# A nanobody against endoribonuclease YbeY

The target, endoribonuclease YbeY from the Parcubacteria group: MIRVIVRSKYRKYEKLEKEVRKAARAALGFLGKDNVSVEVNLVGNGEIKNLNRKFRKKNKVANVLSFSEPTGFPHPESRLCLLGEIYLAPDRVRAEGEELGRLAVHGVLHLLGFSHSREGDKMKMEKLEEKING

The starting nanobody (both chains are numbered sequentially): QVKLQESGGGLVQPGGSLRLSCASSVPISSIDVMGWYRQAPGKQRELVAGISSDGMIAYADSVKGRFTISRDDAKNTVFLQMNSLTTEDTAVYYCNALYLAGGRVRIYWGQGTQVTVSS

Folding the sequences together gives this model.
């Protein structure tokens, strides 16, 4: 079972929850995950900027932030392993001309430990972080 | 519809190398995630490696350090370089793609290419 819980900070974001849930669930299934849960929070630009500053030490509005839970494998029983939390800023995503579902997928990739693998990729990661956080 | 075509499979000795290719009918820059799966006889299909449109990568623990996934956007192709192969790597290898457009999620699979590691 894959469980994606989507919460909206403001009522205006509630209409976006279905799209976000579908995209995040599909990404988890595509990457072979089962018996997991993910929380996705739709927040304003101010809230995500404060999270970015407090936990990433960057004073910028971000599109998406992901906070992984410490490693824990789900038991083979039906218990769900919480992978972590994703925060999305729908107003920032729209302002940048991005699709919210795409950023939900990106958040899932971060929770699952996707990263750039080489020193040469360090510059690509920095550019990506600027775009996401920007 | 996205079409994916794998190539590069074959017979190789233990310790050998192969390079798999997955060609896409559309620009891979527009595909959100591409991956390699494998399925050995009598076993479930398992993820081997994944790569995102902006180049983020993850590997299964069983192949980490031996396999390298990469992409060439100009050729619309994703590659899997497989080194230090063992008989446990014998499987059909499938390329797949997750494509998100207009709020819809679509998943596409290639037909697979056989890799056989045998003395």
């Amino acid at each position: 079972m894959i469980r994606v819980i989507v919460r909206s900070k403001y009522r205006k974001y509630e209409k976006l929850e279905k799209e976000v849930r579908k995209a995040a669930r599909a990404a988890l299934g595509f990457l072979g995950k089962d018996n997991v849960s993910v929380e996705v929070n739709l927040v304003g630009n101010g809230e995500i900027k404060n999270l970015n500053r407090k936990f990433r030490k960057k004073n910028k509005v971000a599109n998406v932030l992901s906070f992984s839970e410490p490693t824990g494998f789900p038991h083979p029983e039906s218990r769900l392993c919480l992978l972590g939390e994703i925060y999305l800023a729908p107003d920032r995503v729209r302002a940048e001309g991005e699709e919210l579902g795409r950023l939900a997928v990106h958040g899932v990739l971060h929770l699952l430990g996707f990263s750039h693998s080489r020193e040469g990729d360090k510059m690509k990661m920095e550019k990506l972080e600027e775009k996401i956080n920007g | 519809q996205v079409k994916l075509q794998e190539s590069g499979g074959g017979l190789v000795q233990p310790g050998g190398s192969l390079r798999l290719s997955c060609a896409s009918s559309v620009p891979i820059s527009s595909i959100d995630v591409m991956g390699w799966y494998r399925q050995a006889p009598g076993k479930q299909r398992e993820l081997v490696a994944g790569i995102s449109s902006d180049g983020m990568i993850a590997y299964a623990d069983s192949v980490k350090g031996r396999f390298t996934i990469s992409r060439d956007d100009a050729k619309n192709t994703v590659f899997l370089q497989m080194n230090s192969l063992t008989t446990e790597d014998t499987a059909v290898y499938y390329c797949n793609a997750l494509y998100l457009a207009g709020g819809r999620v679509r998943i596409y699979w290639g037909q697979g290419t056989q890799v056989t590691v045998s003395s």

All structures and binding outcomes described here were computed, not measured.

## The binder's loops against the target's helices

With Leu98 and Leu100 in CDR3 both changed to Phe, the first mutant was predicted to bind far worse than its parent, the starting design. Leu98 had rested on the target's Ala27 and Phe30, and Leu100 on its Gly101 and Arg102. The mutant could not be placed reliably, perhaps because one or both rings were too bulky to lie against these helices.

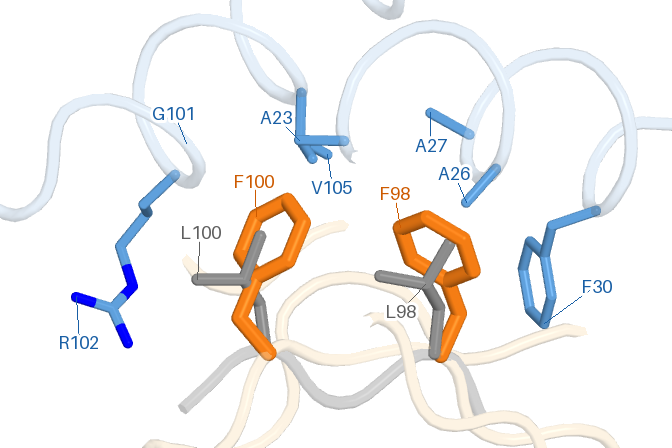
Leu98 to Phe and Leu100 to Phe overlaid on the parent's pose near target Phe30 and Arg102, with old side chains gray, new ones orange and target residues blue. Dashes in these pictures mark polar contacts in a single prediction; the text follows the consensus of the predictions, so the two can differ.

On replacing Gly35 with Leu, Ser52 with Arg and Ile107 with Phe, predicted binding suffered badly. In the parent, Gly35 grazed target Phe30, Ser52 grazed Leu109, and Ile107 packed against Phe30. No dependable pose emerged. Every replacement added bulk, so crowding was a possible cause.

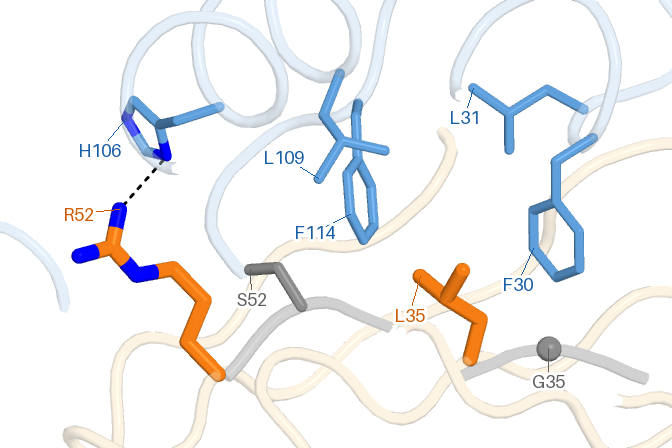
Gly35 to Leu and Ser52 to Arg near target Phe30, Leu31 and Leu109.

## CDR2 and the target's Phe114 loop

According to the prediction, Gly55 to Ser made the binder about as good at holding the target as before. Glycine had brushed target His116, and serine brushed Ser115 too, while the binder's Leu98 picked up target Val105. This peripheral site apparently had room for a small polar group but gained little from it. The parent was kept.

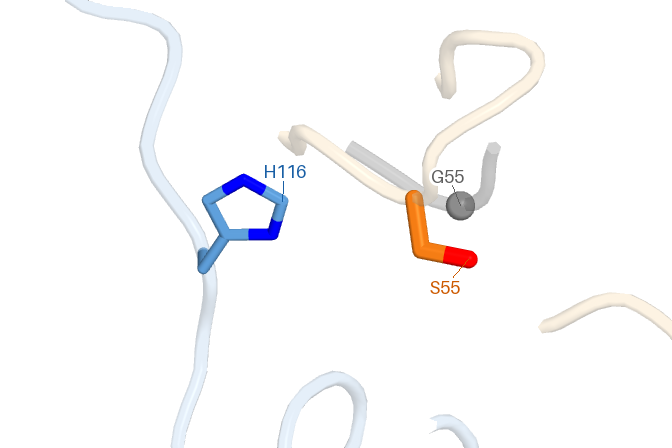
Gly55 to Ser beside target His116.

The Ala58 to Gln mutant's predicted engagement with the target faded sharply. Alanine's methyl group had sat against target Phe114, whereas glutamine left the binding mode uncertain. The longer, polar side chain probably did not fit beside the ring.

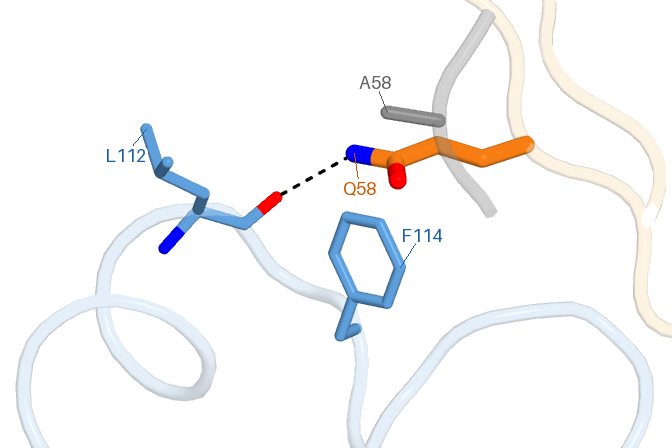
Ala58 to Gln near target Leu112 and Phe114.

With Val33 to Ile, Ile57 to Thr and Ala101 to Arg, the computed affinity rose, and this mutant became the parent. Ile33 retained valine's contacts with target Phe30 and Leu109 and also reached Leu31 and Val105, all hydrophobic partners. Thr57 preserved a backbone-to-backbone hydrogen bond with target Ser115, and Arg101, like alanine, only skimmed Glu99. The three changes came together, so none could be credited alone.

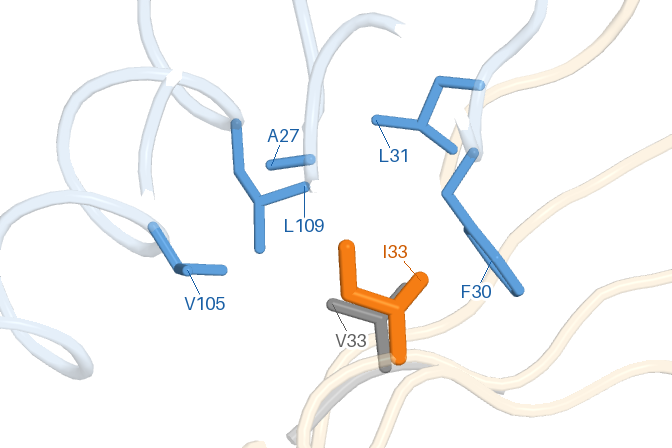
Val33 to Ile among target Phe30, Leu31, Val105 and Leu109.

Ala58 to Gly favored binding in the model and was carried forward. Packing on target Phe114 dwindled to a light touch, and the binder's Leu100 lost its contact with Arg102, so the contacts did not explain the gain. Taken with the glutamine result, it suggested a tight spot where even a methyl group was a burden.

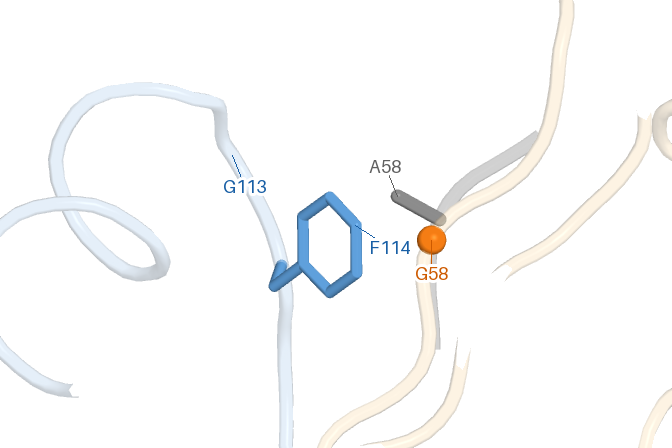
Ala58 to Gly beside target Gly113 and Phe114.

## CDR3 along the Phe30 helix

With Ser52 to Ala and Leu98 to Ile, the binder was expected to bind far worse. Position 52 stayed in marginal contact with target Leu109. Leu98 had covered target Ala26, Ala27 and Phe30, while Ile98 missed Ala27. Branching closer to the backbone may have spoiled the fit, although the lost serine hydroxyl could also have mattered.

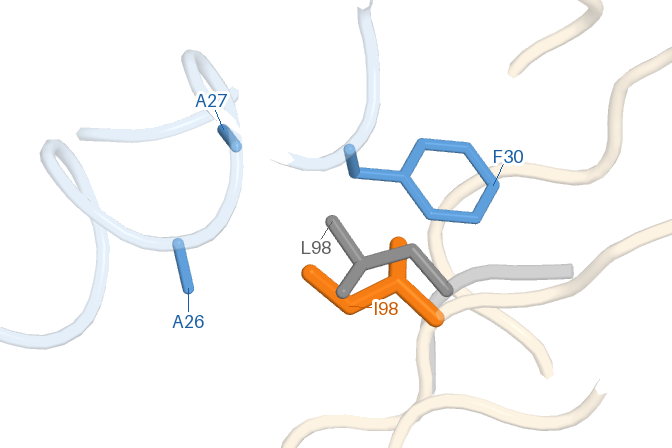
Leu98 to Ile against target Ala26, Ala27 and Phe30.

When Asn96 became Asp and Arg101 became His, modelled binding suffered severely. Asn96 had packed on target Phe30, and Arg101 had lain near the like charge of target Arg102. The mutant had no trustworthy pose. Any relief of that repulsion was perhaps outweighed by the cost of burying a carboxylate against an aromatic ring.

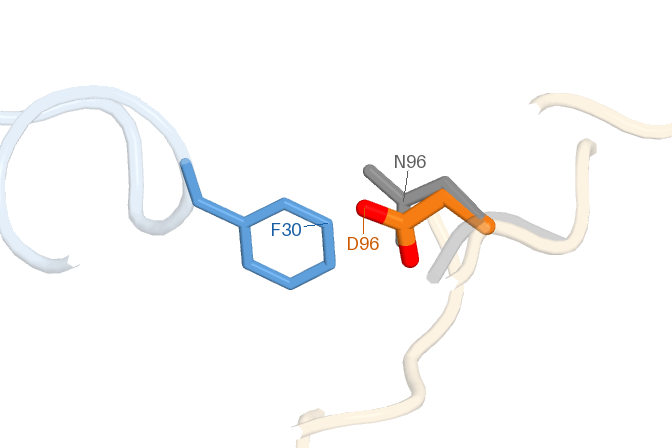
Asn96 to Asp overlaid on the parent's pose beside target Phe30.

By the prediction, Ser29 to Asn with Val105 to Lys made the binder worse at holding the target. Position 29 still only grazed target Arg102. The binder's Val105 had packed on target Lys22 and Ala26, but lysine kept only Ala26, and the backbone hydrogen bond from binder Gly103 to Lys22 disappeared. Repulsion between the two lysines was a plausible reason.

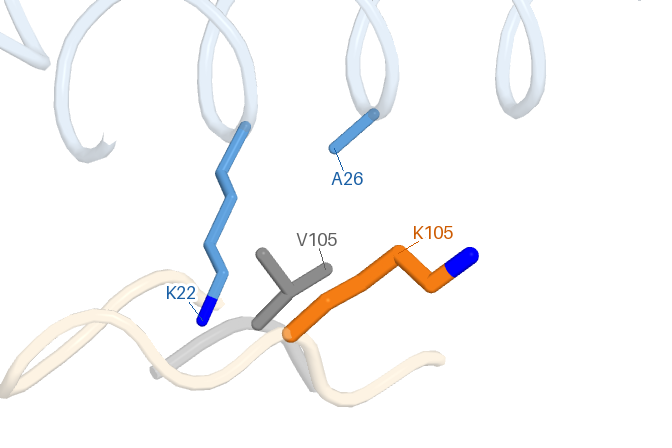
Binder Val105 to Lys near target Lys22 and Ala26.

## The rim of the interface

The Arg104 to Glu mutant's engagement likely remained steady in the model, and the parent stood. Neither side chain made lasting contact with the target, although the binder's Leu100 gained packing on target Gly101. Reversing the charge probably mattered little because this residue lay outside the contact surface.

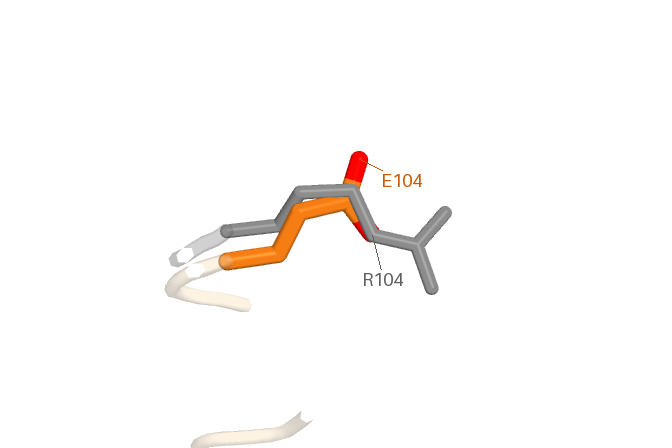
Arg104 to Glu, with no target residue close enough to be drawn.

With Ser30 to Gln in CDR1, predicted affinity stayed about where it was, and the replacement was not kept. Both residues merely brushed target Arg102, so the longer polar side chain seemed to find no new partner.

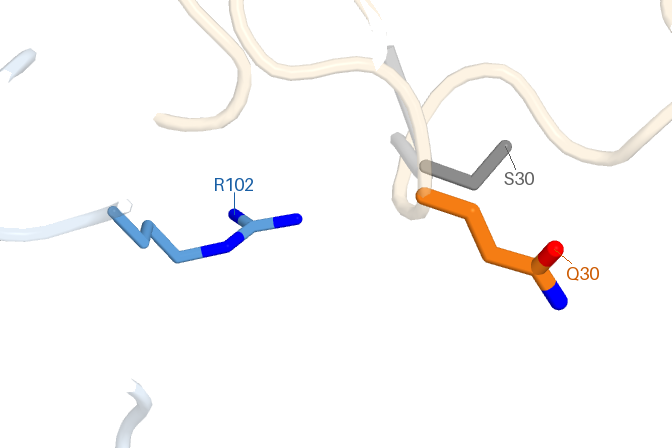
Ser30 to Gln near target Arg102.

## The center of the interface

Met56 to Ser, Ala97 to Met and Leu98 to Tyr together strongly disfavored predicted binding. Met56 had spread across target His106, Leu109, His110, Ser115 and His116. Ala97 had grazed Phe30, and Leu98 had lain on Ala26, Ala27 and Phe30. The model found no convincing complex. Serine was presumably too short to stand in for methionine, while the two larger residues may have crowded the helix.

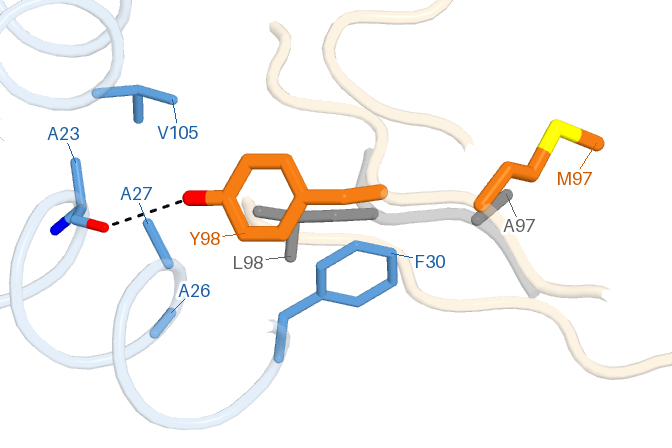
Leu98 to Tyr and Ala97 to Met near target Ala26, Ala27 and Phe30.

With Asn96 to Val, the binder was predicted to bind much as before, so asparagine stayed. Both packed on target Phe30. The amide therefore appeared dispensable, and a compact, uncharged side chain seemed sufficient.

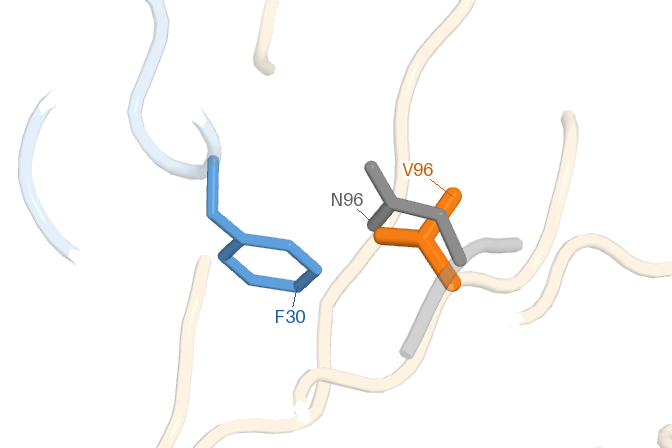
Asn96 to Val against target Phe30.

As for returning Ile33 to Val, computed binding was essentially unaffected, and the parent kept isoleucine. Valine gave up target Leu31 and Val105 but held Phe30 and Leu109. Isoleucine's extra reach thus counted for little here, a warning against crediting it with the earlier gain.

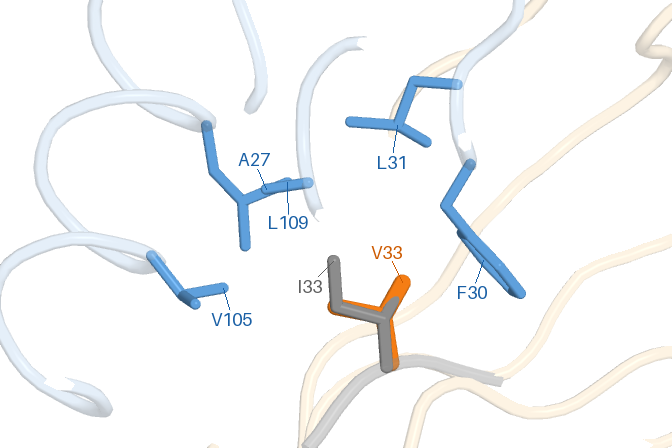
Ile33 to Val among target Phe30, Leu31, Val105 and Leu109.

According to the prediction, Ser30 to Leu, Ile33 to Asp and Asn96 to Thr left the binder far worse at holding the target, with no settled pose. Ser30 had scarcely met target Arg102, and Asn96 had packed on Phe30. Since positions 30 and 96 had each tolerated another replacement, the likeliest cause was Asp33, which put a charge where isoleucine had nestled among hydrophobic side chains.

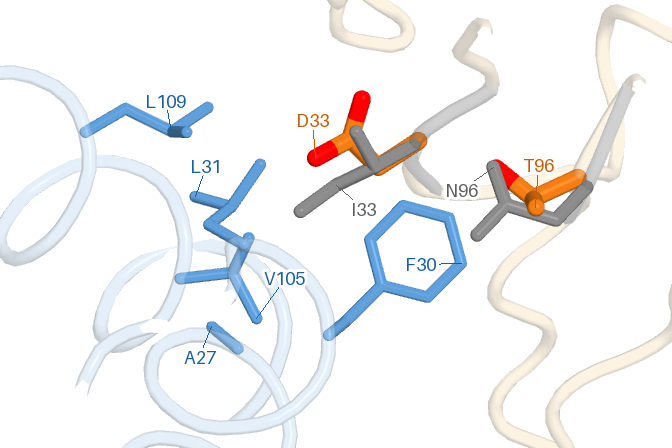
Ile33 to Asp and Asn96 to Thr overlaid on the parent's pose near target Phe30, Leu31 and Leu109.

## Around the target's Arg102

For the mutant with Tyr99 to Arg and Leu100 to Ile, predicted engagement intensified, and it became the parent. Position 99 had no stable target contact before or after. Leu100 had packed only on target Val105, whereas Ile100 also met Gly101 and Arg102. The binder's Asp32 gained packing on Arg102, and its Gly102 and Gly103 formed backbone hydrogen bonds to target Glu99. In exchange, Gly103 released target Lys22 and Leu98 left Ala27. CDR3 seemed to have settled closer to Glu99, through either replacement or both.

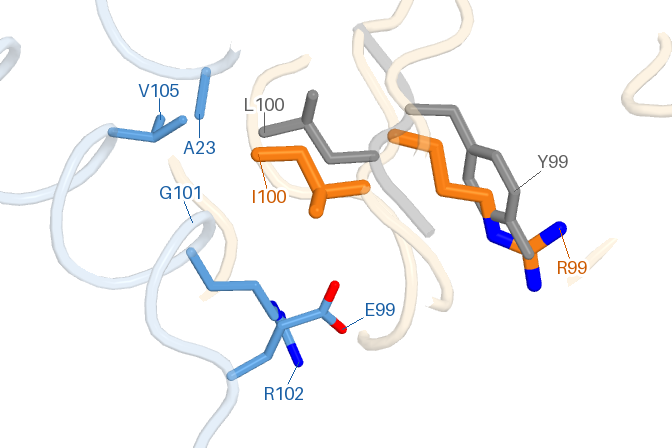
Leu100 to Ile and Tyr99 to Arg near target Glu99, Gly101, Arg102 and Val105.

With Gly35 to Tyr, Ser53 to Leu and Asp54 to Leu, the modelled affinity fell steeply, and the parent was retained. Tyr35 packed on target Phe30 and Leu31, and Leu53 on Arg102, where the smaller residues had made only glancing contact. Leu54 met target His106 and Leu128 but lost aspartate's packing and backbone hydrogen bond with His116. The binder's Tyr37 also lost its hydrogen bond to the backbone of target Gly32. The added packing apparently could not repay these losses.

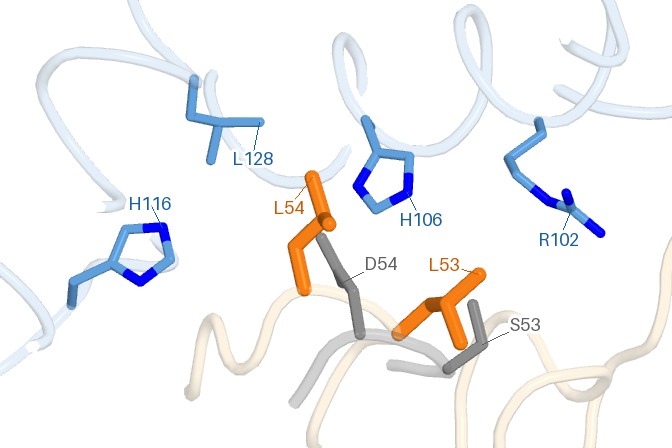
Asp54 to Leu and Ser53 to Leu near target Arg102, His106, His116 and Leu128.

## What YbeY asks of a binder

The best design carried Ile33, Thr57, Gly58, Arg99, Ile100 and Arg101. It had a confidently modelled interface and was predicted to bind far better than the start.

Its sequence: QVKLQESGGGLVQPGGSLRLSCASSVPISSIDIMGWYRQAPGKQRELVAGISSDGMTGYADSVKGRFTISRDDAKNTVFLQMNSLTTEDTAVYYCNALRIRGGRVRIYWGQGTQVTVSS

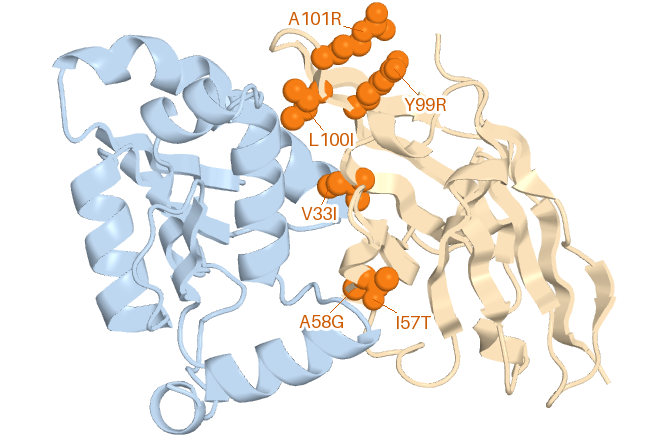
The final complex, with the target pale blue, the binder pale orange and side chains that differ from the start as orange spheres.

The predictions favored moderately sized, uncharged binder residues around target Phe30: Ile or Val at 33, Asn or Val at 96, Leu at 98 and Ile at 107. Aliphatic Ile100 and Val105 lay along the target's helices, Met56 spanned its histidine-rich patch, and position 58 did best as glycine.

Polar contacts framed this core. The binder's Asp32 formed a salt bridge with target Arg102, and Tyr37 hydrogen-bonded to the backbone of Phe30 and Gly32. Further hydrogen bonds joined binder Asp54 to His116, Thr57 to Ser115, and the CDR3 glycines to Glu99.

The predictions argued against a long side chain at binder position 58. Less certainly, since these changes came in combination, they disfavored Asp at 33 or 96, Lys at 105, bulk at 35, aromatic rings or Ile at 98, and trading hydrogen bonds for extra packing.